# Side-chain replacements in a minibinder against a helix-turn-helix regulator

The target was a helix-turn-helix transcriptional regulator from the Paenibacillaceae, possibly represented by a single domain. Its site combined a hydrophobic, largely helical surface with charged side chains at the margins. The binder was a helical miniprotein of 67 residues.

Target sequence: MLGHVLIPENIGSTGSPDALTHAEREVLQLLAKEKTNKEIALELAISQRTVEYHLASINQKLGVKTRIGAIVKGFELGLLF

Starting binder: SLDEMFDEALKEDSGPEGRIFRDAAKAMRDEYLAEKAANPGDAKAIERKYRRMLNRLMRAYRKRMNQ

The two are predicted to dock like this:
């Protein structure tokens, strides 16, 4: 139950763009370069399952439903600079 | 046209931010073409979706680089 540290209301629940972690930003940047989940995992030295978790978190935090939506929103919010 | 908008976006090369913008536009174009090819019956809706998204991307880029 160490997950109590990750109380949903406390971590990015408001949809703030500042809620993206460093890992999530790196995933978003690689997504913008058309990397597959496998390629992202390889480049960041993490599992594909971890990449999938990051992508889901990014979508939730940015309020988007698609890969391209995440890229556009990331650019609008200055997360890709 | 949307194709012309993508062509223009892919010409951007204004340092690190221009390169990031160009890469994003390229990814968007590749996804657009793939989605259109996979869903020919939805071409109008797909074109409208990507035109809107590319306009947003271009506006955000211009705002940061060239007021």

The binder's second and third helices initially lay against the target's Ile68, Val72, Phe75, Leu80 and Phe81, with the target's Glu34, Arg67 and Glu76 alongside. Each design was made from the best design so far and compared with it. All structures and outcomes were computed by structure prediction, and none was measured experimentally.

## Arginine 64 to methionine

Arg64, in the binder's third helix, rested against the target's Phe81. The methionine form was predicted to perform worse than the starting design, which was kept. The complex could not be placed with confidence, so the cause remained uncertain, although methionine lacks the charged, flat group with which arginine can engage an aromatic ring.

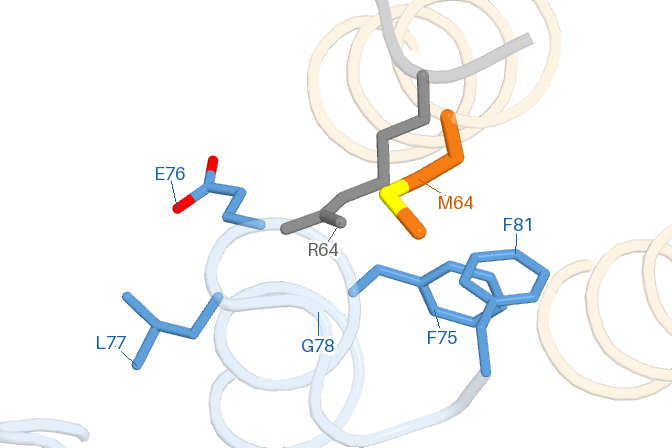
Arginine 64 to methionine near the target's Phe75, Glu76 and Phe81, with the old side chain in gray, the new in orange and target residues in blue. The close-ups each come from a single predicted structure, whose polar contacts are dashed; some don't hold up in repeat predictions, and the text doesn't count them.

## Isoleucine 20 to valine and tyrosine 50 to phenylalanine

Ile20, in the second helix, touched the target's Phe75, Leu80 and Phe81, while Tyr50, in the third, had no stable partner on the target. There was reason to expect binding to be neither stronger nor weaker, and the starting design was retained. Val20 no longer reached Phe81, Phe50 remained uninvolved, and the binder's Ala27 gained a backbone hydrogen bond to the target's Glu34. That gain may have offset the reduced packing.

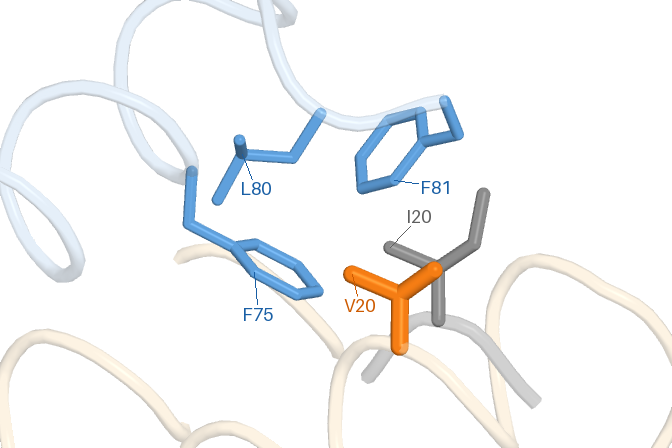
Isoleucine 20 to valine beside the target's Phe75, Leu80 and Phe81.

## Lysine 26 to arginine

Lys26, in the second helix, only grazed the target's Glu34. The model suggested that arginine left affinity higher than before, and this became the best design so far. Arg26 lay against Glu34 and formed a salt bridge with it. Since the charge was unchanged, the benefit probably came from arginine's longer reach and its ability to pair with a carboxylate.

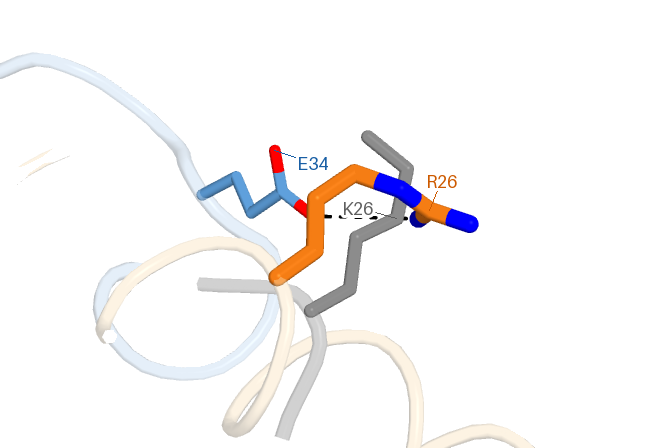
Lysine 26 to arginine beside the target's Glu34.

## Isoleucine 20 to aspartate and leucine 57 to proline

Ile20 now contacted the target's Phe75 and Leu80, and Leu57, in the third helix, also met Phe75. The doubly replaced form was predicted to perform far worse than the best design so far and was discarded. No reliable binding arrangement emerged. Either replacement could have been responsible, since aspartate brought charge to a hydrophobic patch and proline tends to disrupt helices.

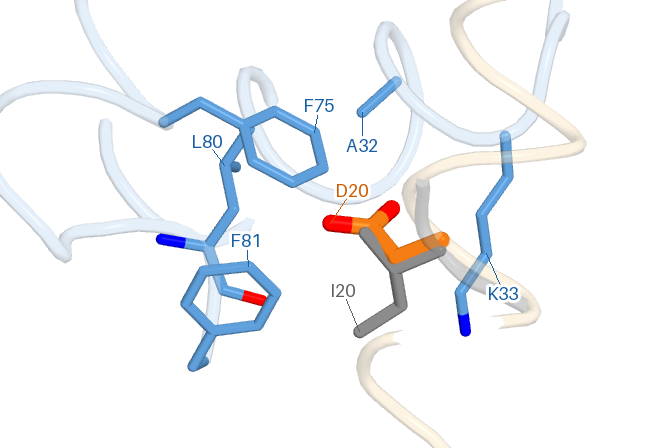
Isoleucine 20 to aspartate, superimposed on the earlier design's pose, near the target's Phe75, Leu80 and Phe81.

## Glutamate 31 to glutamine

Glu31, in the second helix, leaned on the target's Arg67 and Ile68 and formed a salt bridge with the arginine. Glutamine was expected to make binding weaker and was not adopted. Gln31 kept Ile68 but lost Arg67, plausibly giving up the charge pairing while still presenting a polar group to a hydrophobic neighbor.

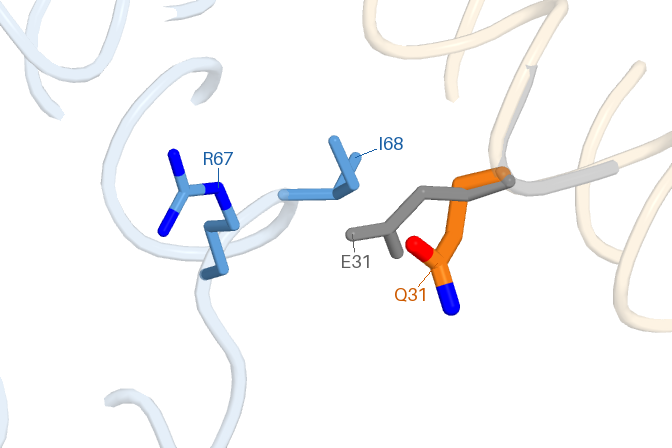
Glutamate 31 to glutamine beside the target's Arg67 and Ile68.

## Alanine 60 to leucine

Ala60, in the third helix, sat against the target's Phe75 and Glu76. The model suggested that leucine lowered affinity, so alanine stayed. Leu60 touched the same residues, but the binder's Glu31 and Arg56 lost their packing against the target's Arg67 and Val72, respectively. The larger side chain may have wedged the surfaces apart.

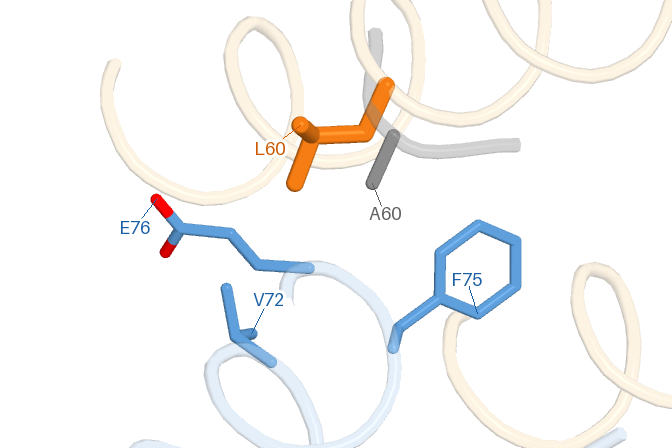
Alanine 60 to leucine near the target's Val72, Phe75 and Glu76.

## Alanine 24 to phenylalanine and tyrosine 61 to aspartate

Ala24, in the second helix, touched the target's Phe75, whereas Tyr61, in the third, made no consistent target contact at this stage. This form was predicted to perform far worse than the best design so far and was set aside. Its placement on the target was uncertain. A ring at position 24 may have crowded the interface, but an effect of Asp61 could not be excluded.

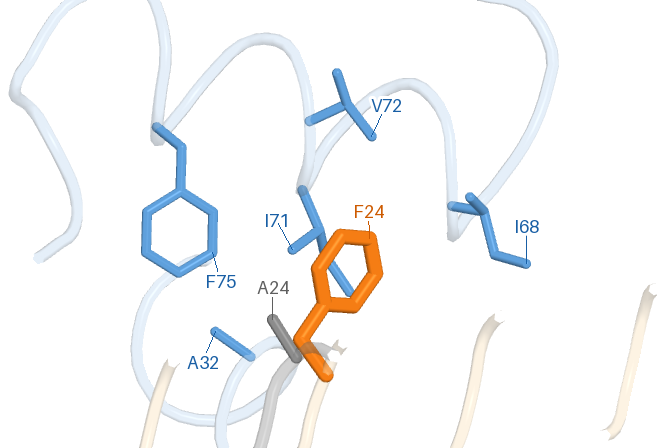
Alanine 24 to phenylalanine among the target's Ala32, Ile68, Ile71, Val72 and Phe75.

## Alanine 24 to leucine

Here the alanine facing the target's Phe75 was replaced alone. There was reason to expect much weaker binding, and Ala24 was retained. Again no dependable pose was found. Extra bulk at this position therefore seemed sufficient to spoil the fit, even when the side chain was hydrophobic like its surroundings.

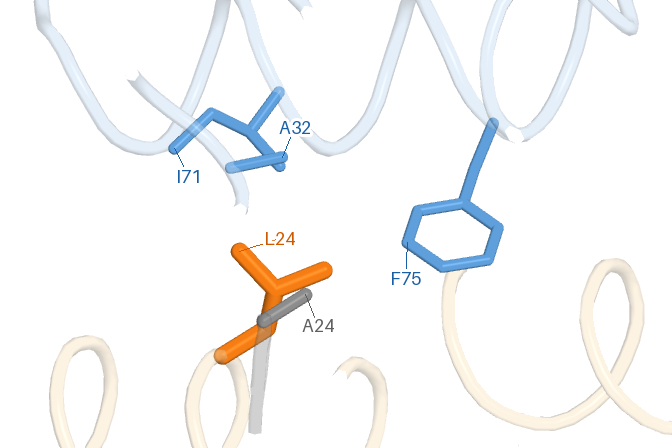
Alanine 24 to leucine near the target's Ala32, Ile71 and Phe75.

## Glutamate 31 to valine

Glu31 still bridged to the target's Arg67 and touched its Ile68. The model suggested that valine left affinity about where it was, and the best design so far stood. Val31 contacted only Ile68. Unlike glutamine, valine offered a wholly nonpolar surface, which may have compensated for the lost salt bridge.

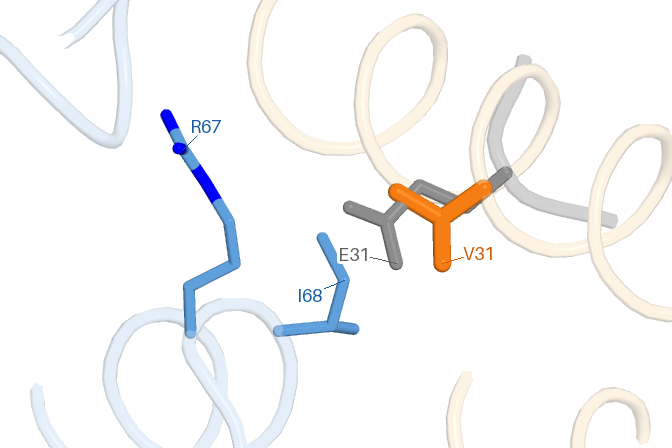
Glutamate 31 to valine beside the target's Arg67 and Ile68.

## Aspartate 23 to tyrosine and leucine 57 to methionine

Asp23, in the second helix, held its negative charge close to the target's Glu34, and Leu57 rested on the target's Phe75. This form was predicted to perform worse than the best design so far and was dropped. Tyr23 reached the target's Ala32, Glu34 and Ile71, Met57 kept Phe75, and the binder's Ala27 met the target's Ile68. However, the binder's Arg26 and Glu31 no longer packed against Glu34 and Arg67, respectively. The new contacts may have displaced more useful ones, though neither replacement was tested alone.

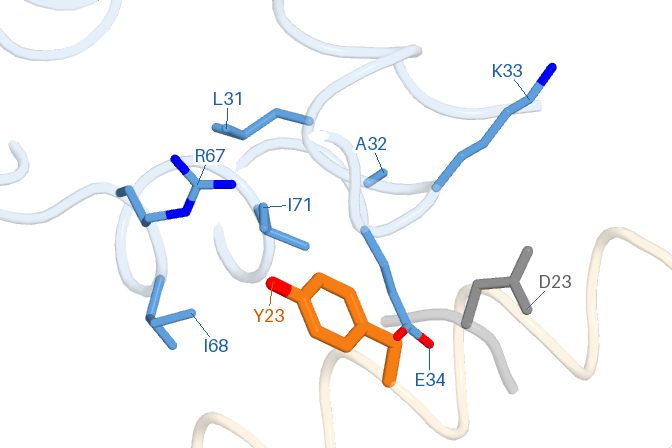
Aspartate 23 to tyrosine near the target's Ala32, Lys33, Glu34 and Ile71.

## Aspartate 23 to serine and glutamate 31 to valine

Asp23 faced the like-charged Glu34 of the target, while Glu31 engaged the target's Arg67 and Ile68. There was reason to expect that the pair made binding stronger, and both were carried forward. Ser23 touched the target's Lys33 and Glu34 and hydrogen-bonded to the latter, while Val31 kept only Ile68. Because valine alone had made little difference, the gain probably came from serine, which exchanged a repulsion for a hydrogen bond.

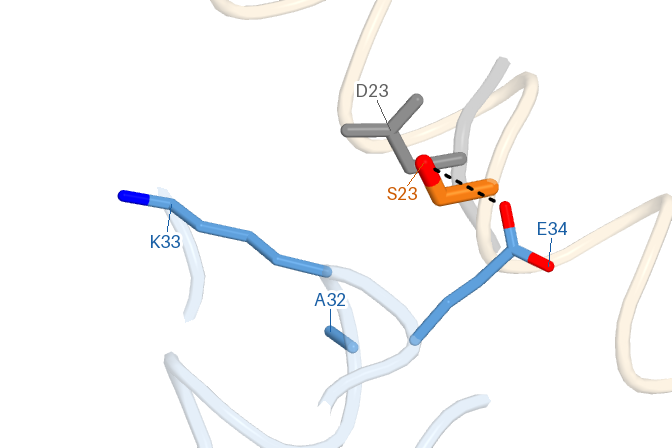
Aspartate 23 to serine beside the target's Ala32, Lys33 and Glu34.

## Glutamate 17 to aspartate and phenylalanine 21 to glutamine

In the second helix, Glu17 lay against the target's Phe81 and Phe21 against its Phe75. The model suggested that these replacements left affinity far lower, and neither was kept. The shorter Asp17 lost steady contact, Gln21 still touched Phe75, and the hydrogen bond from the binder's Ser23 disappeared. Lost reach and lost aromatic packing were both plausible causes.

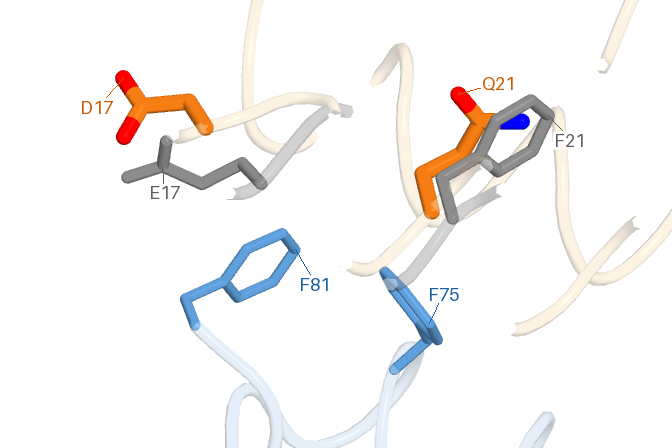
Phenylalanine 21 to glutamine and glutamate 17 to aspartate, with the target's Phe75 and Phe81.

## Valine 31 to aspartate

Val31 rested on the target's Ile68. The aspartate form was predicted to perform worse than the best design so far, so valine remained. Asp31 touched Ile68 without restoring the salt bridge to the target's Arg67. It was probably too short to pair as glutamate had, and too polar to pack as valine did.

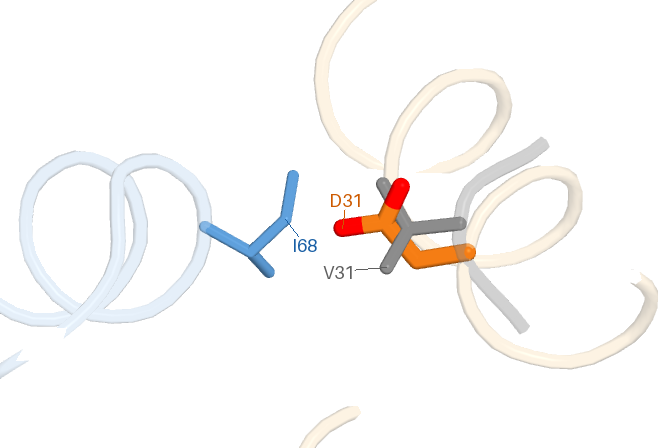
Valine 31 to aspartate beside the target's Ile68.

## Isoleucine 20 to valine

Ile20 by now contacted the target's Lys33 and Phe75. Valine was expected to make binding weaker and was rejected. Val20 retained Phe75 but lost Lys33, suggesting that isoleucine's additional carbon was useful here. The earlier neutral result with valine had involved a different background and an accompanying replacement.

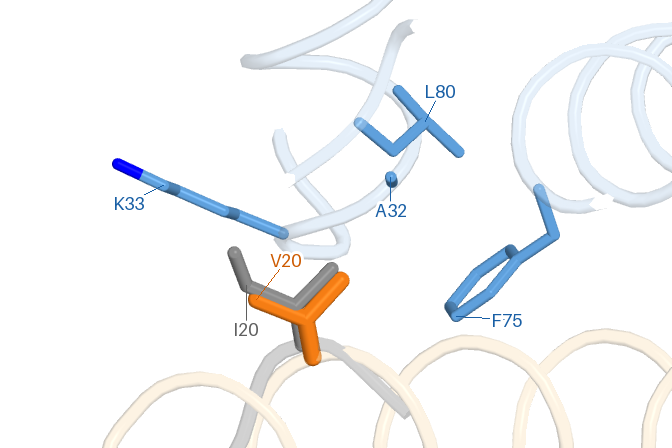
Isoleucine 20 to valine near the target's Ala32, Lys33, Phe75 and Leu80.

## Alanine 60 to proline

Ala60 remained against the target's Phe75 and Glu76. The model suggested that proline left affinity far lower than before, and it was not retained. The variant had no well-defined position on the target. Proline cannot donate a backbone hydrogen bond and probably distorted the third helix where it met the site.

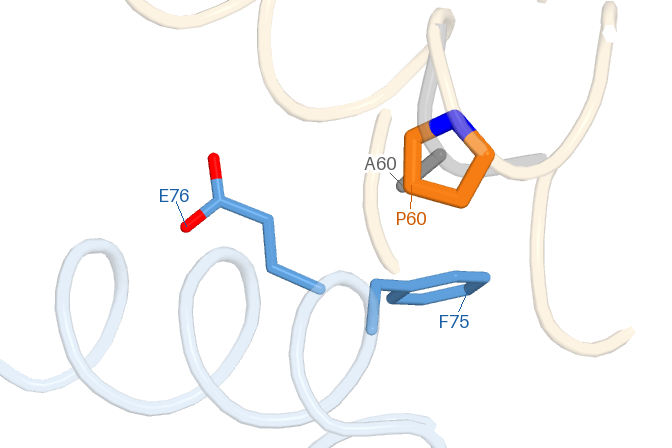
Alanine 60 to proline, overlaid on the earlier design's pose, beside the target's Phe75 and Glu76.

## Glutamate 17 to methionine

Glu17 touched the target's Phe81. The methionine form was predicted to perform worse than the best design so far and was abandoned. Met17 kept that contact and the binder's Tyr61 gained one with the target's Phe75, but the binder's Ser23 and Ala24 slipped from the target's Lys33 and Phe75, respectively. The helix may have shifted, although the contacts did not explain why.

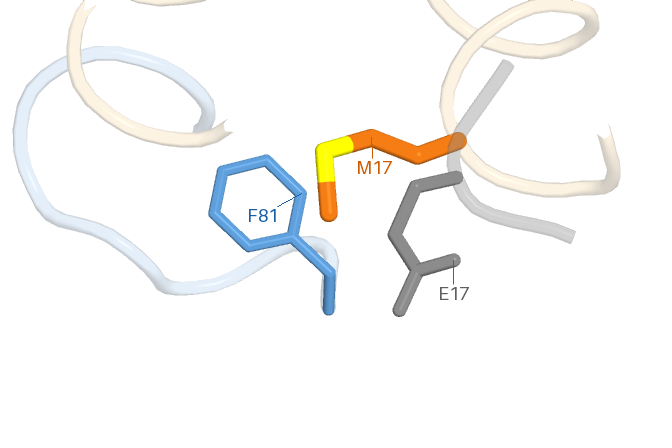
Glutamate 17 to methionine beside the target's Phe81.

## Phenylalanine 21 to methionine

Phe21 lay against the target's Phe75. There was reason to expect that methionine made binding much weaker, and phenylalanine stayed. Met21 still reached Phe75, as did the binder's Tyr61, while Ser23 and Ala24 lost the same contacts as in the preceding design. Together with the design containing Gln21, this suggested that a flexible chain could not substitute for the rigid aromatic ring.

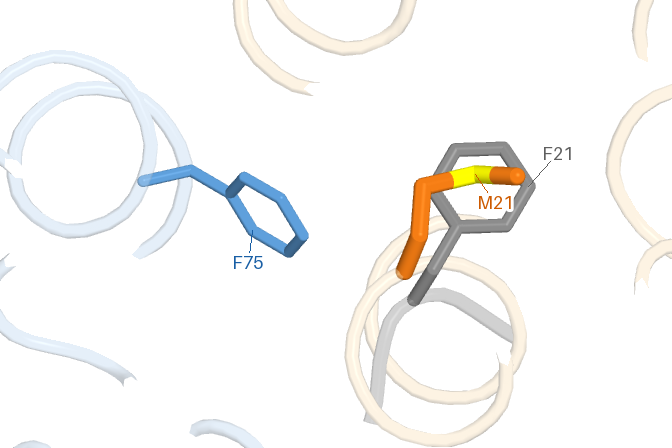
Phenylalanine 21 to methionine beside the target's Phe75.

## Methionine 53 to leucine

Met53, in the third helix, pressed against the target's Ile68. The model suggested that leucine raised affinity, and this became the best design so far. Leu53 only brushed the target's Ile68 and Val72, so direct contacts did not explain the gain. Leucine may instead have packed better within the binder.

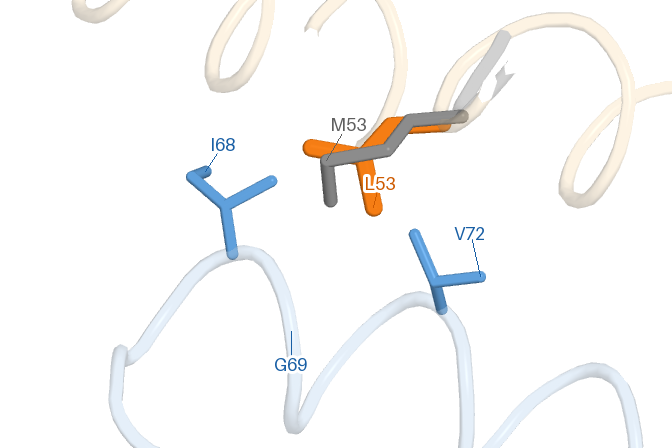
Methionine 53 to leucine near the target's Ile68, Gly69 and Val72.

## Arginine 64 to methionine

Arg64 still rested on the target's Phe81. In this background, the methionine form was predicted to perform far worse than the best design so far, and arginine was kept. Met64 did touch Phe81, so contact alone was evidently insufficient. Both results at this position were consistent with a role for arginine's charged group, perhaps through a cation–π interaction.

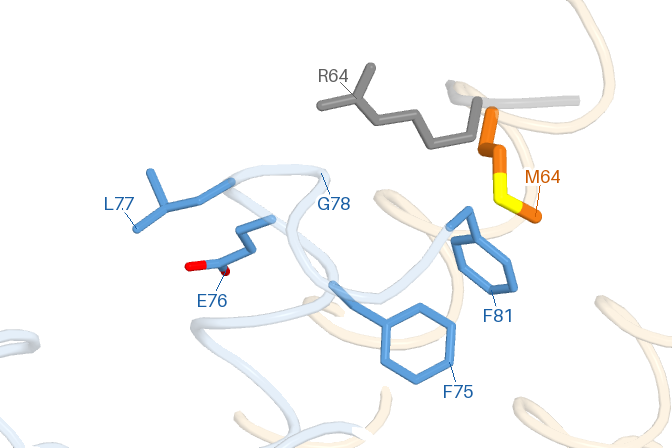
Arginine 64 to methionine near the target's Phe75, Glu76 and Phe81.

## What the target asks of a binder

The best design overall combined aspartate 23 to serine, lysine 26 to arginine, glutamate 31 to valine and methionine 53 to leucine. Its interface was modelled with confidence, and it was predicted to bind far better than the starting design.

Final binder: SLDEMFDEALKEDSGPEGRIFRSAARAMRDVYLAEKAANPGDAKAIERKYRRLLNRLMRAYRKRMNQ

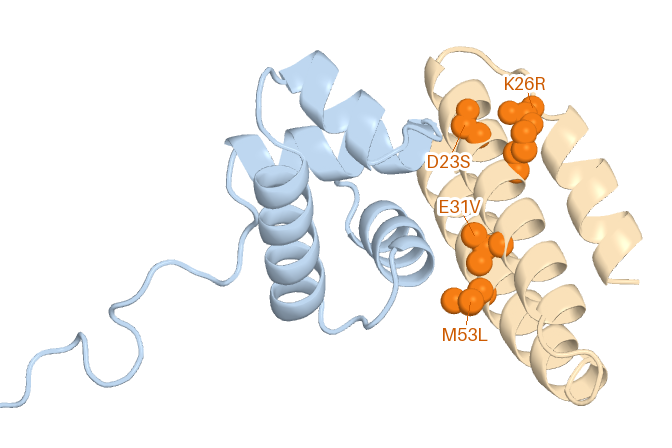
The final complex, with the target in pale blue, the binder in pale orange and side chains differing from the start as orange spheres.

The predictions favored a close hydrophobic fit around the target's Phe75, provided by the binder's Ile20, Phe21, Ala24, Leu57 and Ala60. Position 21 appeared to need its aromatic ring, position 20 the reach of isoleucine, and positions 24 and 60 a small side chain. At the target's Phe81, the binder's Glu17 and Arg64 were both preferred to methionine.

Beside the target's Glu34, the predictions favored a small, uncharged polar residue at binder position 23 and arginine at 26. Near the target's Ile68, position 31 accepted either nonpolar valine or a glutamate able to reach the target's Arg67, and position 53 preferred leucine to methionine. The binder's Met28 on that isoleucine, and its Arg56 bridging to the target's Glu76, belonged to the interface but were never varied.

The predictions argued against bulk at the tightly placed alanines, proline in the third helix, negative charge at position 23, and polar side chains at position 31 that could not form the salt bridge.